User: The target is a helix-turn-helix protein from Bacteroidales.

Target sequence: MKTNRIMDDIRSTISPEMKLQMELSVAIANRIYDILEEKGMSQKDFARLMGKTETEVSRWLSGTHNLTMATICKISAALNADVVKVADRELEPACV

Starting minibinder: MSEREELEELASIILMGARSRGSSRESREKAAARLKKIRELLRERGLMSDEAFAKLVTNAQRDNRSPKDAIKAIVKLIEESAAQ

Predicted structure:
């Protein structure tokens, strides 16, 4: 059985940084979906809130769009919820 | 890595390729080439026909669900096709 070779061949076409970017893009989209669900908002409601078309919002939520930091912050502010945080610096507690 | 985790990784790559509309021309071309390679590998292994793969990609393009749910749907379709 050659299952491992299939994934090995496919993985060779994806750089490590591209893989991380894909994972981050998916995570951001999923987080926004979770916030909308918690607030009972549809994508149509979200588009109206952001002053965008449903098509533009759908692209943001696709998991493949490279959202700018400015756009992420606008979304977070409009939804009053954290979308992205910088990783903790617990290994170096410099503020102590 | 388990077979399930590899299948989810494959589904994620398929989803990224299917939903690459907002990317640059170069990125879209690379995504298309990767999807073609995946289609050929799945067909050669008897896991999915070209027609079923095309339908899977079209469904992923039109799917408005979260990436998490879309990935699960792709995994299920591949599993169902492989069981035939």
């Amino acid at each position: 059985m050659k299952t491992n070779r299939i994934m090995d061949d496919i993985r060779s076409t994806i750089s490590p940084e591209m893989k991380l970017q894909m994972e981050l893009s998916v995570a951001i989209a999923n987080r926004i979906y979770d916030i909308l669900e918690e607030k009972g908002m549809s994508q149509k409601d979200f588009a109206r809130l952001m002053g965008k078309t449903e098509t533009e919002v759908s692209r943001w939520l696709s998991g493949t769009h490279n959202l700018t930091m400015a756009t992420i912050c606008k979304i977070s502010a409009a939804l009053n919820a954290d979308v992205v945080k910088v990783a903790d610096r617990e290994l170096e507690p410099a503020c102590v | 890595m388990s077979e399930r985790e590899e299948l989810e990784e494959l589904a994620s790559i398929i989803l990224m390729g299917a939903r690459s509309r907002g990317s640059s021309r170069e990125s879209r071309e690379k995504a298309a080439a990767r999807l073609k390679k995946i289609r050929e590998l799945l067909r050669e292994r008897g896991l999915m026909s070209d027609e079923a793969f095309a339908k899977l990609v079209t469904n992923a393009q039109r799917d408005n669900r979260s990436p998490k749910d879309a990935i699960k749907a792709i995994v299920k379709l591949i599993e169902e096709s492989a069981a035939q």

Expert: All structures and binding changes here are computed, and none is confirmed by measurement.

User: The first step is E6→D/L47→F/K68→I. Binder E6 lies against target M7 and pairs with R11, L47 grazes target I6, and K68 has a backbone hydrogen bond to target N30. Is this predicted to strengthen or weaken binding?

Expert: Predicted to weaken it, so the starting design remains the baseline. The variant has no reliable docked position, leaving the cause unclear.

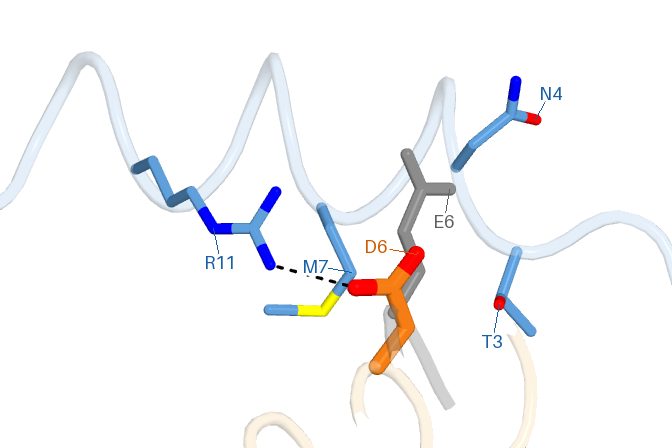
Binder E6→D near target T3, N4, M7 and R11, with the old side chain gray, the new orange and target residues blue. The close-ups each come from a single predicted structure, whose polar contacts are dashed; the description keeps to bonds found in a majority of the models.

User: Next is R45→L/P67→L. R45 touches target I6, and P67 nestles among target V26, A29, N30 and Y33. Tell me what this does to affinity.

Expert: Lowers predicted affinity sharply, and no convincing complex emerges. A compact proline ring may fit that patch better than leucine, though neither edit is tested alone.

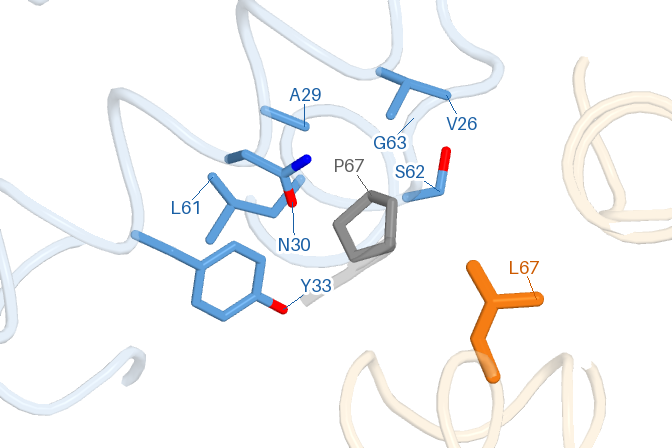
P67→L overlaid on the baseline pose, near target V26, A29, N30 and Y33.

User: Does E6→N/L41→K/R45→H favour binding or disfavour it? E6 pairs with target R11, L41 covers target I6 and I10, and R45 meets I6.

Expert: Favours it strongly in the prediction, making this the baseline. N6 hydrogen-bonds to target T3, N4 and R11, K41 forms a salt bridge with target D9, and H45 stays on I6. Binder E3 also bonds to target T3's backbone. Asparagine both donates and accepts hydrogen bonds, which may suit this polar spot, but the edits share the credit.

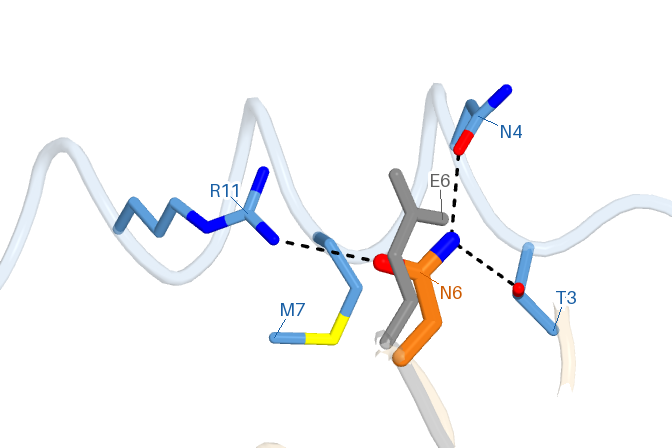
E6→N beside target T3, N4, M7 and R11.

User: In E9→W/R19→P/H45→W, E9 starts out paired with target R11, R19 hydrogen-bonded to target S62 and T64, and H45 against target I6. Stronger or weaker?

Expert: Predicted to be much weaker. W9 spreads over target M7, I10, R11 and I14, and W45 bonds to target D9. However, the R11 salt bridge goes, as do the bonds from position 19, where proline lacks a backbone NH. Extra nonpolar contact apparently cannot compensate.

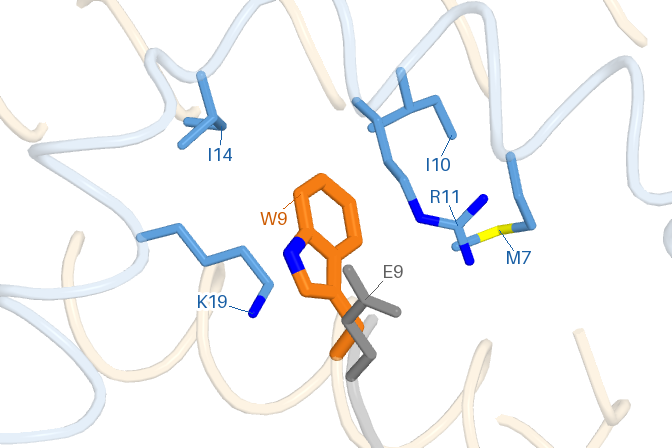
E9→W among target M7, I10, R11, I14 and K19.

User: What does R19→Q/S66→Y/P67→V do to affinity? R19 holds target S62 and T64, S66 touches target Y33, and P67 fills the V26–Y33 patch.

Expert: Lowers it greatly, by prediction. Q19 bonds only to T64, and Y66 stays on Y33. V67 touches target V26 and S62 but leaves A29, N30 and Y33, which probably loosens the start of binder helix 4.

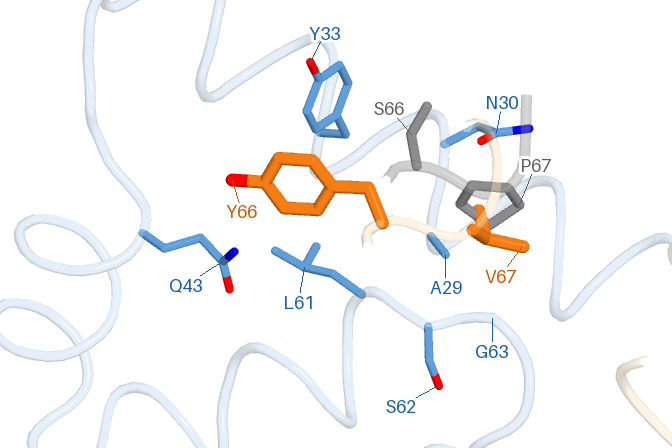
P67→V and S66→Y near target A29, N30, Y33 and S62.

User: Is K37→E/I38→V/K41→N/K68→S favourable? K37 lies along target D9, I10 and T13, and I38 on I10. K41 pairs with target D9, and K68 with target D34.

Expert: Strongly unfavourable in the model. Both salt bridges disappear, E37 hardly reaches the target, and binder R34 loses its bonds to T13, although V38 keeps I10. Stripping positive charge from beside the target's aspartates is a plausible cause.

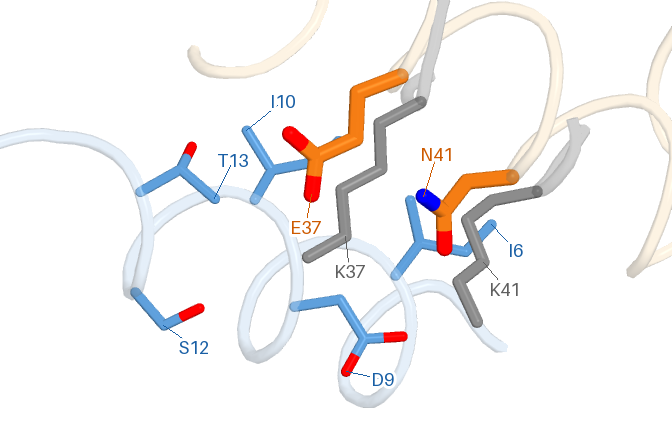
K37→E and K41→N facing target I6, D9, I10 and T13.

User: Would N6→H/R34→L strengthen or weaken binding? N6 bonds to target T3, N4 and R11, while R34, in helix 2, bonds to target T13 and touches I14.

Expert: It is predicted to weaken it considerably. H6 keeps only the R11 bond, and L34 touches I14 but has no polar group for T13. Either loss could matter.

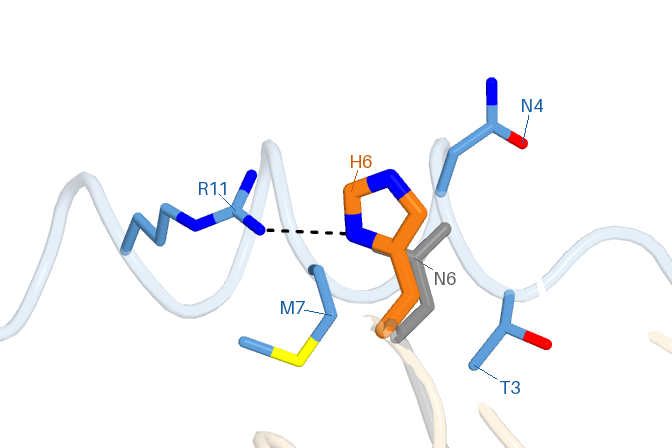
N6→H beside target T3, N4, M7 and R11.

User: S20→G/S23→E changes loop serines with no consistent target contact. What happens to affinity?

Expert: Predicted affinity rises, and this becomes the baseline. G20 brushes target T64, binder E23 brushes target N66, and binder R21 now meets target R59. These contacts explain little; glycine may let the loop turn more easily.

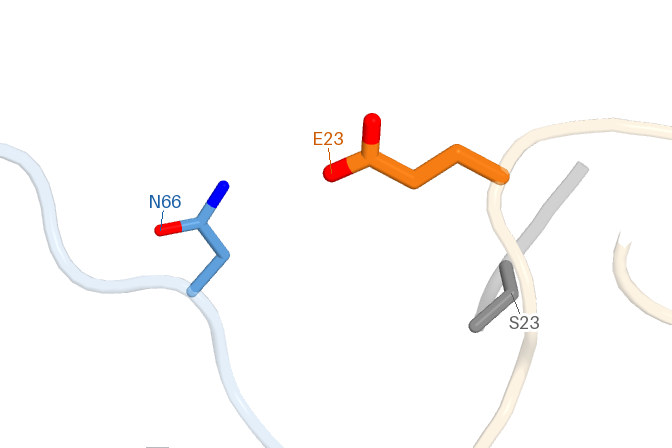
Binder S23→E near target N66.

User: Does E9→Q/I38→V/L47→R/S66→T favour binding? E9 pairs with target R11, while I38, L47 and S66 touch target I10, M1 and Y33 respectively.

Expert: The prediction disfavours it heavily. The new residues keep those partners, but Q9 offers only a neutral hydrogen bond to R11. Binder I13 also leaves I10, and R34 lets go of T13. Glutamate's charge may matter, though the other edits cloud that reading.

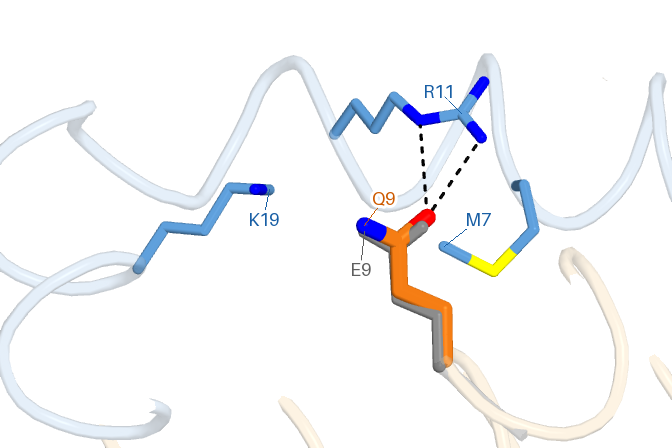
E9→Q near target M7, R11 and K19.

User: Now E3→K/L7→F/L10→I/K68→F. E3 bonds to target T3, L7 touches target M1, L10 touches target M7, and K68 engages target N30 and D34. Stronger or weaker?

Expert: Much weaker, as predicted, with no dependable pose. Lysine cannot accept hydrogen bonds as glutamate does, and phenylalanine cannot pair with D34, but the cause stays uncertain.

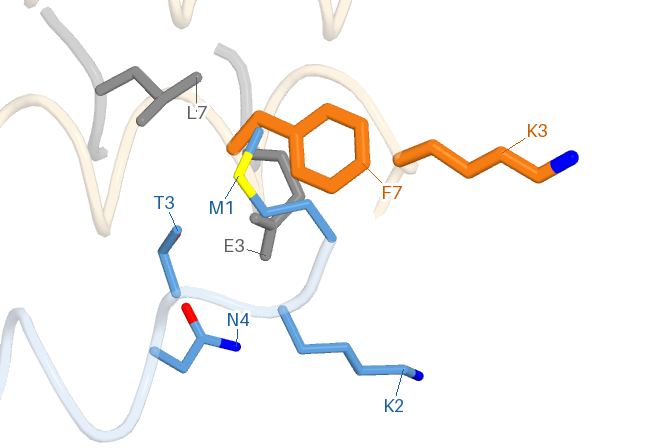
E3→K and L7→F overlaid on the baseline pose, near target M1, K2, T3 and N4.

User: Tell me what S12→F/M16→V/K55→R/S66→A does to affinity. S12 grazes target V26, M16 touches target M22, G63 and T64, K55 has no regular partner, and S66 meets target Y33.

Expert: Raises computed affinity, so these edits join the baseline. F12 lies across target M22, E23 and V26, V16 keeps M22 and T64, A66 keeps Y33, and R55 stays clear. Binder E9 gains a salt bridge to target K19. Covering a largely nonpolar patch with a ring is a likely contributor, though it is not isolated.

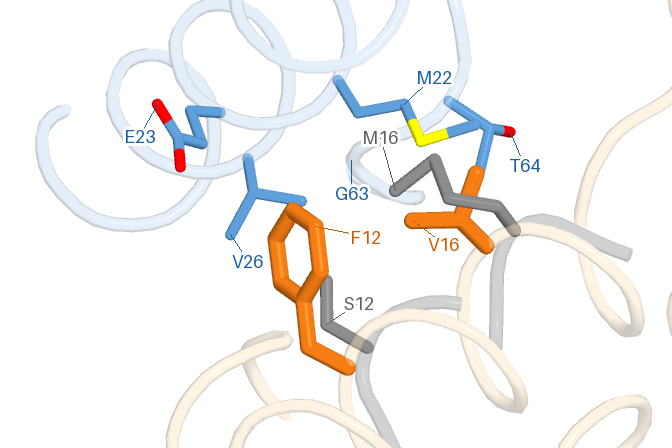
M16→V and S12→F near target M22, E23, V26 and T64.

User: Is N6→P/E9→H/F12→Y favoured or disfavoured? N6 bonds to target T3, N4 and R11, E9 pairs with target R11 and K19, and F12 covers target M22, E23 and V26.

Expert: Markedly disfavoured in the prediction. Y12 adds backbone bonds to target M22 and E23, but P6 makes no hydrogen bonds, H9 no salt bridges, and binder R34 releases target T13. Those losses probably dominate, and proline may also distort helix 1.

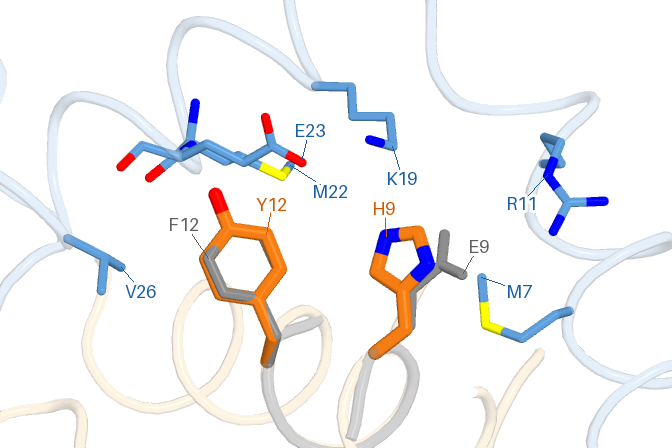
F12→Y and E9→H near target R11, K19, M22, E23 and V26.

User: Does M1→N/F12→R/I38→E strengthen or weaken binding? Binder M1 touches target N4, F12 covers the target's M22 patch, and I38 rests on target I10.

Expert: It is expected to weaken it. R12 pairs with target E23 but leaves M22, while N1 and E38 make only glancing contact. Charged side chains seem poor cover for M22 and I10.

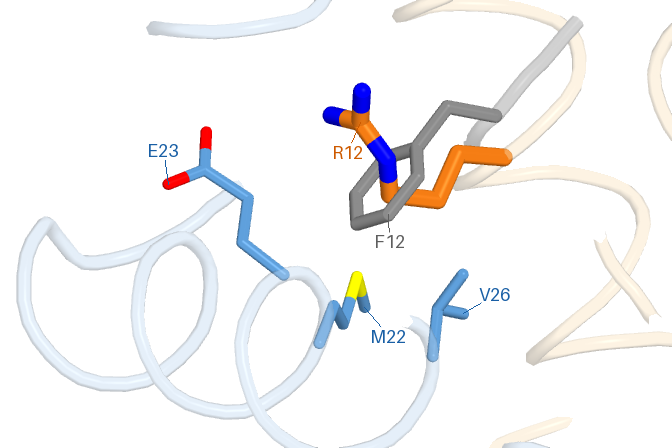
F12→R beside target M22, E23 and V26.

User: How does N6→S/E9→R/K37→M/P67→V affect affinity? N6 and E9 both engage target R11, K37 lies along target D9, I10 and T13, and P67 occupies the V26–Y33 patch.

Expert: Predicted affinity falls steeply, and the binder's placement becomes unreliable. R9 would bring positive charge toward target R11 and K19, one of several possible causes.

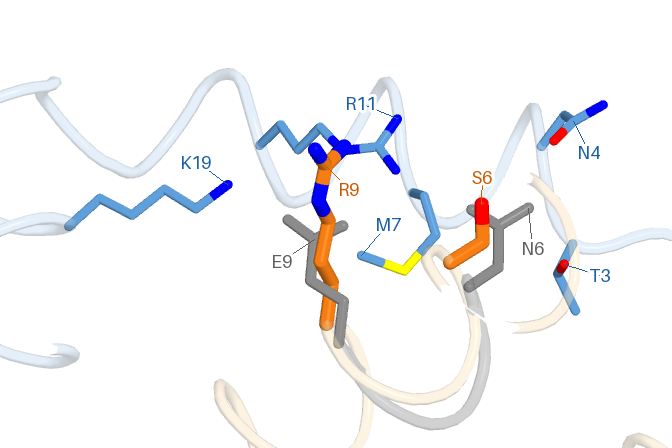
E9→R and N6→S overlaid on the baseline pose, near target T3, N4, R11 and K19.

User: Does G20→T/E23→F/R34→L/H45→R favour binding? Binder G20 and E23 skim target T64 and N66, R34 bonds to target T13, and H45 touches target I6.

Expert: It is strongly disfavoured in the model. T20 has no lasting contact, F23 reaches T64, and R45 keeps I6. L34 touches target I10 and I14 but again lacks the T13 bonds, suggesting that packing alone is insufficient there.

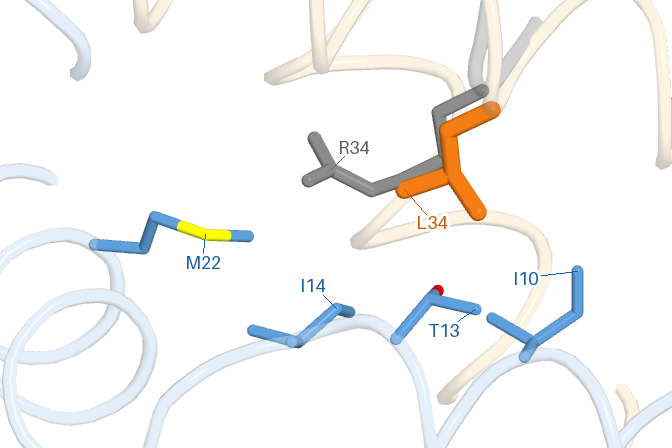
R34→L beside target I10, T13, I14 and M22.

User: In L15→Y/K41→L, L15 has no stable target contact, while K41 touches target I6 and pairs with D9. Stronger or weaker?

Expert: Neither; predicted binding stays about the same, and the baseline stands. Y15 bonds to target S62's backbone as binder R19 loses that bond. L41 trades the salt bridge for packing on target I10. These exchanges may cancel, so the D9 pairing looks replaceable.

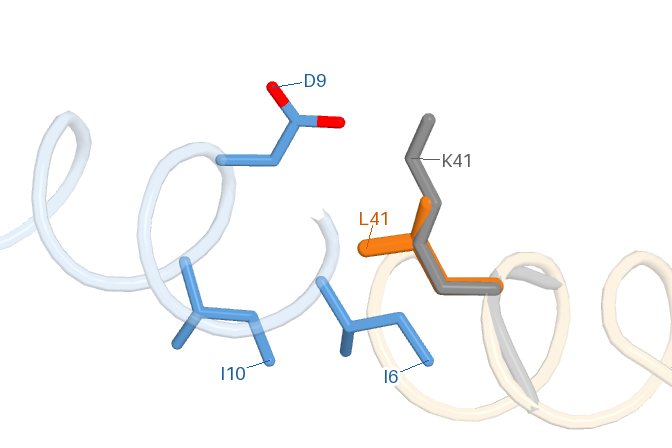
K41→L facing target I6, D9 and I10.

User: What does N6→E/I13→L/R34→Q do to affinity? N6 bonds to target T3, N4 and R11, I13 touches target I10 and I14, and R34 bonds to target T13.

Expert: Lowers it, according to the prediction. E6 pairs with R11 but gives up T3 and N4, and binder E3 loses its T3 bonds too. L13 keeps only I14, and Q34 misses T13. The salt bridge seems not to repay these losses.

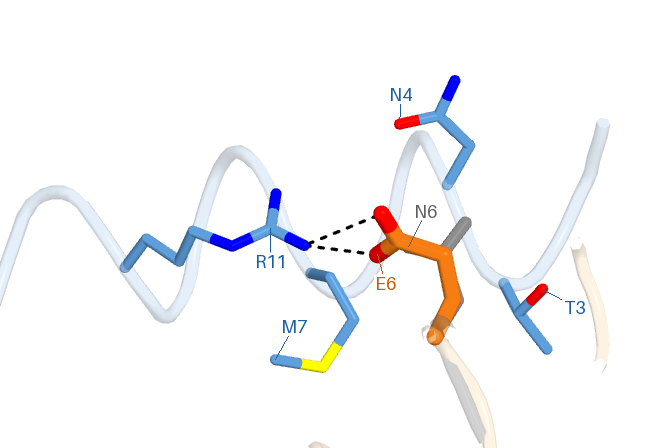
N6→E beside target T3, N4, M7 and R11.

User: Does L7→E/R19→K/L47→H favour or disfavour binding? L7 and L47 touch target M1, and R19 bonds to target S62 and T64.

Expert: Disfavours it strongly, as modelled. E7 leaves M1, though H47 stays. Binder K19 touches S62 and T64 without hydrogen bonds, so charge alone may not replace arginine. Binder N6 also loses its bonds to target T3 and N4.

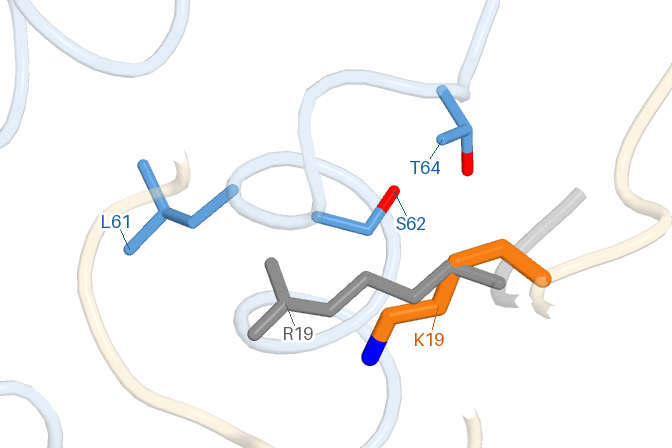
Binder R19→K near target L61, S62 and T64.

User: Is E3→V/P67→K predicted to strengthen or weaken binding? E3 bonds to target T3, and P67 sits among target V26, A29, N30 and Y33.

Expert: Predicted to weaken it greatly, with no trustworthy pose. Valine's side chain cannot hydrogen-bond, and lysine would bring a long, charged chain to a mostly nonpolar patch. Either could be responsible.

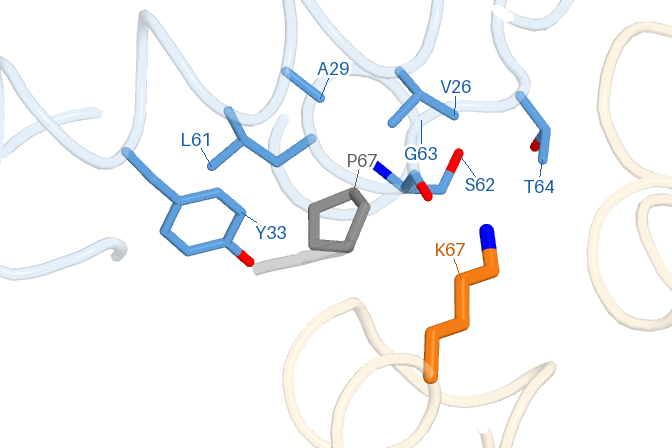
P67→K overlaid on the baseline pose, near target V26, A29, Y33 and L61.

User: Which design is best overall, and what does this target want?

Expert: The best carries E6→N/S12→F/M16→V/S20→G/S23→E/L41→K/R45→H/K55→R/S66→A. It is predicted to bind far better than the start, with a confidently modelled interface.

Final sequence: MSERENLEELAFIILVGARGRGESRESREKAAARLKKIREKLREHGLMSDEAFARLVTNAQRDNRAPKDAIKAIVKLIEESAAQ

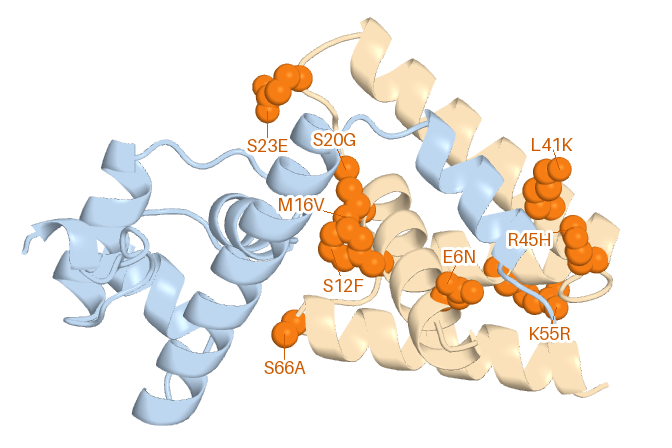
The whole final complex, with the target pale blue, the binder pale orange and side chains that differ from the start as orange spheres.

Since edits come in groups, individual preferences are inferences. Along binder helix 1, the predictions favour E3 and N6 for hydrogen bonds around target T3 and N4, and acidic E9 for target R11 and K19. They favour nonpolar residues at 7, 10 and 13 against target M1, M7, I10 and I14, phenylalanine at 12 over target M22 and V26, and R19 beside target S62 and T64.

In helix 2, they favour R34 for target T13, K37 near target D9, and I38 on target I10, while position 41 appears to accept lysine or leucine. Helix 4 does best with P67 in the target's V26–Y33 patch and K68 by target D34.

The predictions argue against replacing binder P67 or R34, removing the negative charge at 9, putting charges against the target's nonpolar patches, and adding bulk at the expense of established hydrogen bonds.